Minibinder variants against a flavodoxin

The target was flavodoxin from Ligilactobacillus acidipiscis.

Target sequence: MIAVRYCSKSGNTKKVAKLLGEKLGVEALSVEEPLTGQIDKLYLGGAVHGKMYPELKKFAQELDPSQIGKVFMFGTSGGVFSIKKELMSALKESGVRIGKDAMFLHGFAPKIKSDLNDNQLAEVDKFIEATK

Starting binder sequence: SFADLSPEDKKKITKLRKKELKKHMKIIRKEAGLDDDEDDEDEDFNDFFRQNPDISNEELRDVFASFVSGVPSPKLRKKLLKDFDKFIKYIERL

All structures and binding effects here are model predictions, and experiments might show otherwise.

1. The starting binder served as the template for M25W+D47P. Binder M25, in helix 1, rested against target F81, while binder D47, in helix 2, only grazed target H106. The variant ranked far lower and was dropped. It could not be placed reliably on the target. Proline may have distorted helix 2, or tryptophan may have crowded target F81, but the two effects could not be separated.

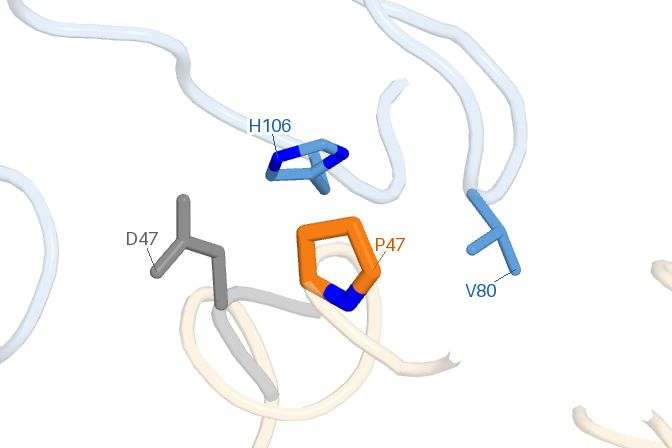
D47P overlaid on the template's pose near target V80 and H106, with the old side chain in gray, the new one in orange and target residues in blue. The close-ups each come from a single predicted structure, whose polar contacts are dashed; the discussion ignores those that don't recur across predictions.

2. F67M replaced a helix 3 phenylalanine that lay against the target loop of G79, V80 and F81. Computed binding went up sharply, and the variant became the template. Methionine kept the same partners, but the surroundings shifted: binder M25 reached target V80, binder L34 met target F81, and binder D37 formed a salt bridge with target K85. Binder F45 drew back from target V80 and F81, and binder F48 from target G79. A flexible side chain probably let the binder settle around this loop better than a rigid ring had.

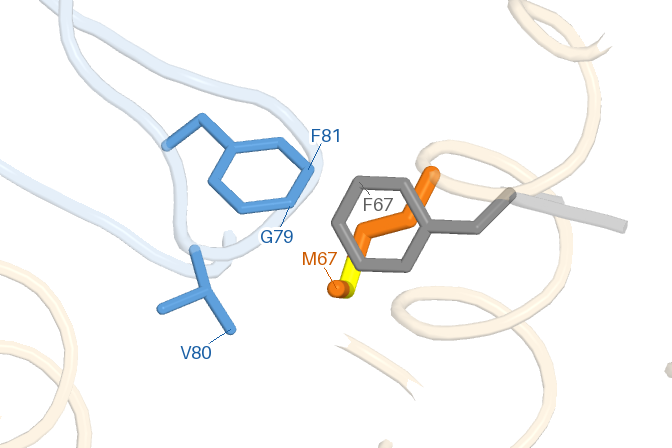
F67M beside target G79, V80 and F81.

3. D40Y+F48Y changed helix 2, where binder D40 touched target K85 and binder F48 lay against target V80, H106 and G107. The calculation disfavored the pair. Binder Y40 contacted target K84 and K85, whereas binder Y48 and V63 both lost target G107, and binder L34 left target F81. Removing a negative charge beside the lysines or adding a hydroxyl to a closely packed ring could each have been responsible.

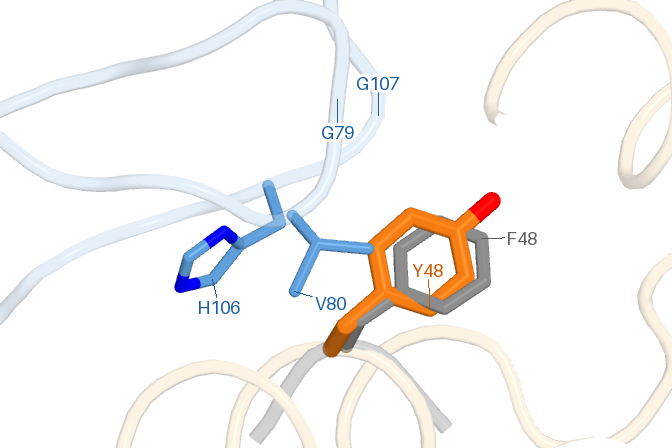
F48Y with target G79, V80, H106 and G107.

4. Q51S shortened a helix 2 glutamine that hydrogen-bonded to the backbone of target F104 and H106 and to target Q120. It also leaned on target L105, and its own backbone bonded to target N117 and N119. The predicted effect was strongly negative, and no dependable bound structure emerged. Serine was probably too short to span the target's strand and neighboring helix as the glutamine had.

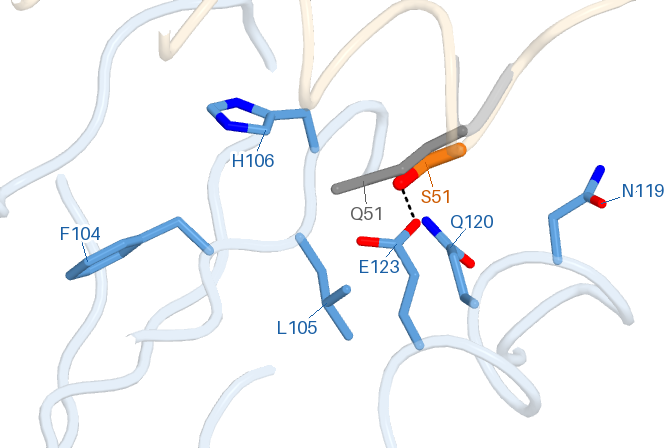
Q51S among target F104, L105, H106, N119, Q120 and E123.

5. D44E lengthened a helix 2 aspartate that nestled against target V80, F81, S82 and H106, hydrogen-bonding to both the backbone and side chain of S82. This variant ranked lower than the template. Glutamate kept the bonds to target S82 but lost contact with target H106. Binder Q51 also lost its backbone bond to target N119, and binder V63 left target G107. Since the charge was unchanged, accommodating a longer side chain while holding those bonds may have displaced nearby residues.

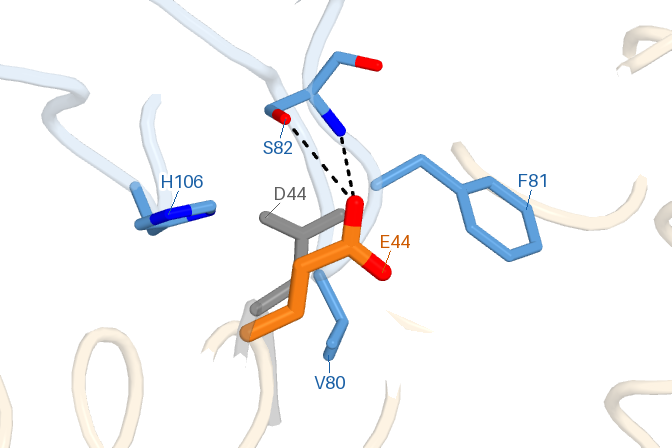
D44E next to target V80, F81, S82 and H106.

6. N52Q altered the binder loop after helix 2, where asparagine hydrogen-bonded to the backbone of target H106 and to target N117. Computed binding stayed about level, and the template was retained. Glutamine held the bond to target H106 but not that to N117, and binder F48 slipped off target G107. Either amide could apparently serve the target backbone, and the bond to N117 seemed dispensable here.

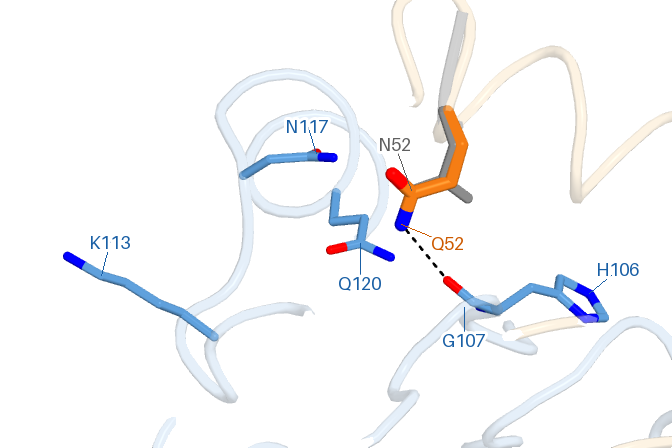
N52Q with target H106, G107, K113, N117 and Q120.

7. R50P replaced a helix 2 arginine that formed a salt bridge with target E123. It was predicted to diminish binding greatly, and the variant's placement on the target was uncertain. Proline carries no charge and lacks the backbone NH needed for helical hydrogen bonding. It may therefore have both removed the salt bridge and disturbed the adjacent binder Q51, so the value of the salt bridge alone remained unknown.

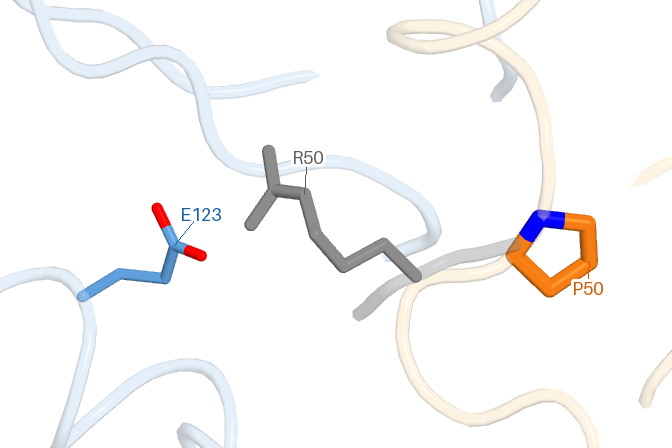
R50P overlaid on the template's pose near target E123.

8. D44S put a small, neutral side chain in place of the aspartate that bonded to target S82 and touched target V80, F81 and H106. Computed binding went down. Serine hydrogen-bonded to the backbone of target V80 instead, and binder L34 gained a contact with target K51. The likely cost was giving up the bonds to target S82 with too little nonpolar surface to compensate.

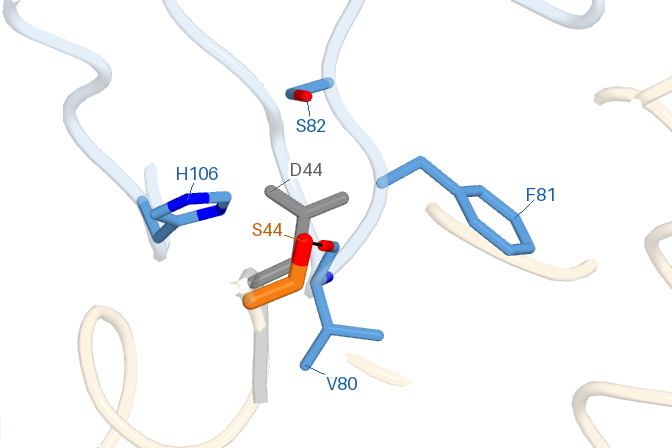
D44S beside target V80, F81, S82 and H106.

9. D35T changed a residue in the binder loop between helices 1 and 2 that only brushed target K85. The predicted effect was neutral, and the substitution was not kept. Threonine made no lasting contact with the target, suggesting that this aspartate had contributed little in this template.

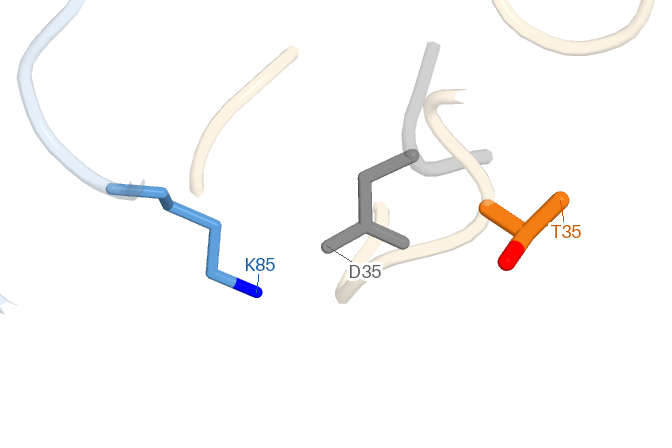
D35T near target K85.

10. F45L exchanged a helix 2 phenylalanine that, in this template, made only marginal contact with target V80. The calculation favored the variant, which became the template. Leucine sat against target V80, although binder L34 lost target F81 and binder V63 lost target G107. The smaller, branched side chain probably fitted the valine better than the ring had.

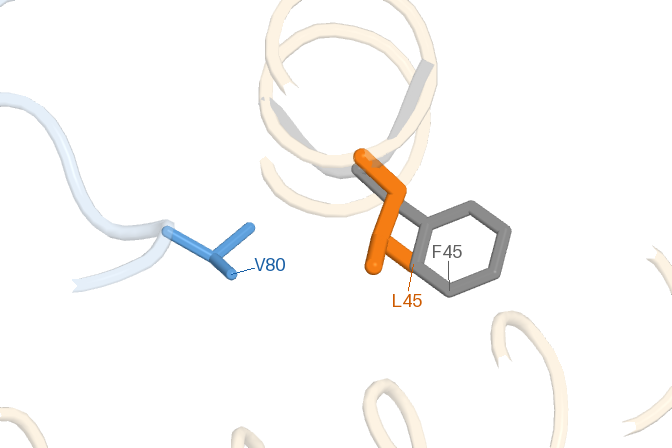
F45L with target V80.

11. H24D introduced a negative charge at a helix 1 position with no persistent target contact. The variant ranked about level with the template and was set aside. Aspartate did not engage the target either, which probably explained the indifference. Binder M67 lost its contact with target G79 at no evident cost.

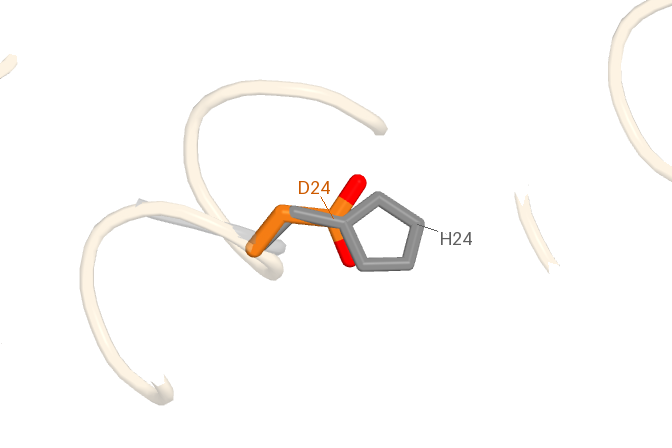
H24D, with no target residue close enough to be drawn.

12. R29A+G70M combined substitutions in helices 1 and 3. Binder R29 lay against target F81, and binder G70 had no regular partner on the target. The pair was predicted to boost binding, and both were carried forward. Alanine still touched target F81, while methionine reached across target V48, H49, G50 and F81. Binder L34 also met target G50 and F81, and binder D35 met target K85. Methionine filling space between two target loops was a plausible cause, but trimming the arginine may also have helped, and neither was tried alone.

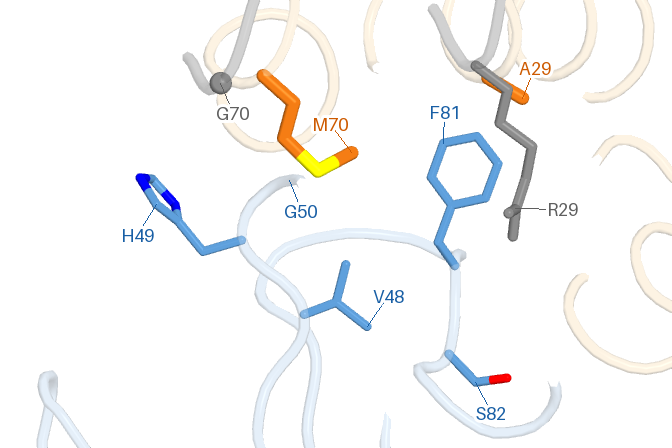
R29A+G70M with target V48, H49, G50, F81 and S82.

13. E41I replaced a helix 2 glutamate that made no sustained contact with the target. The predicted effect was positive, and this variant became the template. Isoleucine only skimmed target F81, so the contacts did not readily explain the gain. A nonpolar residue may have suited the edge of the hydrophobic patch better than a charged one.

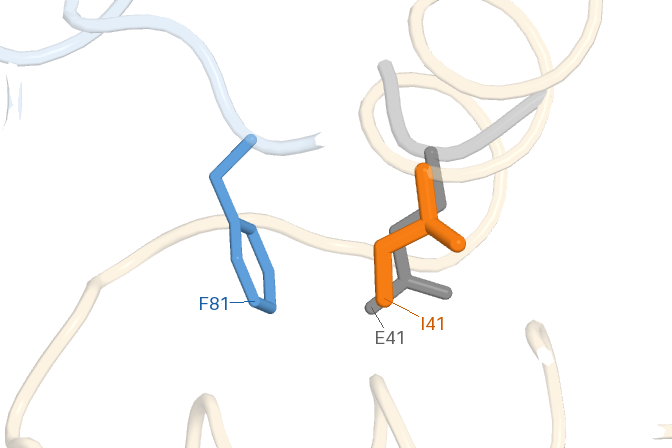
E41I near target F81.

14. D44T+N52S changed two hydrogen-bonding residues. Binder D44 bonded to target S82 amid target V80, F81 and H106, and binder N52 bonded to target H106 and N117. The variant ranked lower. Threonine touched target V80 and bonded to its backbone and to target H106, leaving target S82. Serine barely reached target N117, and binder F48 lost target G107. Either the rearrangement at binder position 44 or the lost bonds at position 52 could have caused the decline.

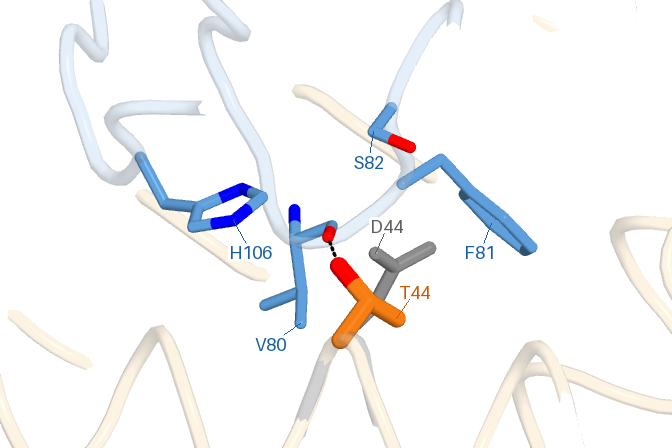
D44T beside target V80, F81, S82 and H106.

15. D44L placed a nonpolar side chain of similar shape where aspartate bonded to target S82 and contacted target V80, F81 and H106. Computed binding was essentially unchanged, and the template stayed. Leucine rested on target F81 alone. Binder D36 also gained that ring, while binder L34 lost target G50 and binder D35 no longer packed against target K85. Hydrophobic contact may have offset the missing bonds to target S82, which were evidently not essential in this template.

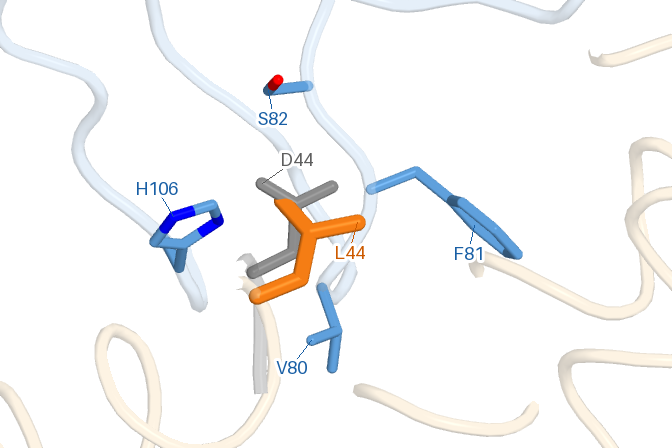
D44L with target V80, F81, S82 and H106.

16. D62W put a large aromatic residue in helix 3, where aspartate lay against target K111. The calculation neither favored nor disfavored it, and it was not adopted. Tryptophan touched target K111 and I112, while binder V63 lost target G107. The gain and loss may have cancelled, or extra contact with this loop may have mattered little.

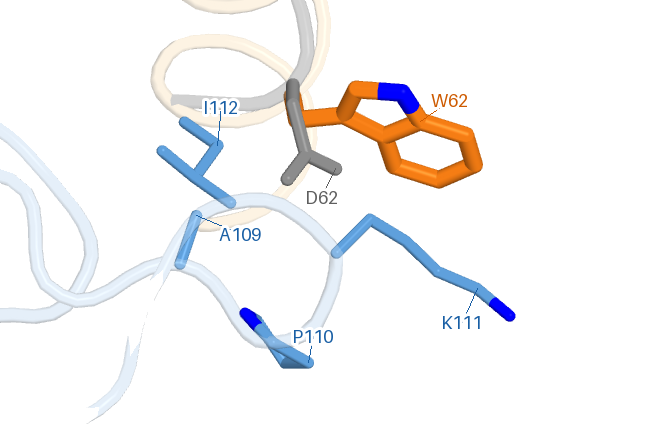
D62W near target A109, P110, K111 and I112.

The best design overall was variant 13, carrying R29A+E41I+F45L+F67M+G70M. It ranked far higher than the starting binder, and its interface was predicted with confidence.

Final binder sequence: SFADLSPEDKKKITKLRKKELKKHMKIIAKEAGLDDDEDDIDEDLNDFFRQNPDISNEELRDVFASMVSMVPSPKLRKKLLKDFDKFIKYIERL

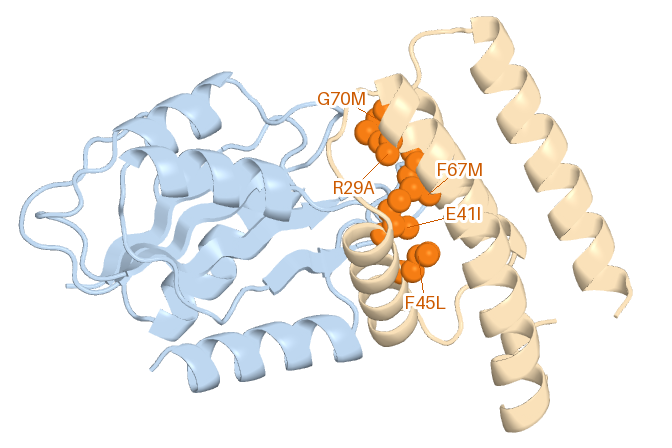
The whole final complex, with the target in pale blue, the binder in pale orange and side chains that differ from the start as orange spheres.

The predictions favored a binder that surrounded target G79, V80 and F81 with mostly aliphatic side chains. Methionine at binder position 67 gave the largest step up, and leucine at 45 also outranked phenylalanine. Binder M25, I28, L34, F48 and V63 lined the same patch. Binder A29 and M70 were favored as a pair, with the methionine extending to target H49 and G50, and isoleucine was preferred to glutamate at binder position 41.

Beside this patch, the predictions favored polar side chains of suitable reach: glutamine at binder position 51 for the backbone of target F104 and H106, and either asparagine or glutamine at 52. At binder position 44, aspartate bonded to target S82 was preferred to glutamate or serine, although leucine matched it in a later template. Complementary charges bordered the modelled interface, with binder D37 and D40 facing target K85, binder E43 facing target K84, and binder R50 facing target E123.

The changes to avoid, by these predictions, were chiefly shortening binder Q51 to serine and placing proline at binder position 50. M25W+D47P was also strongly disfavored, and D40Y+F48Y and D44T+N52S less so, although no single substitution in those pairs could be blamed.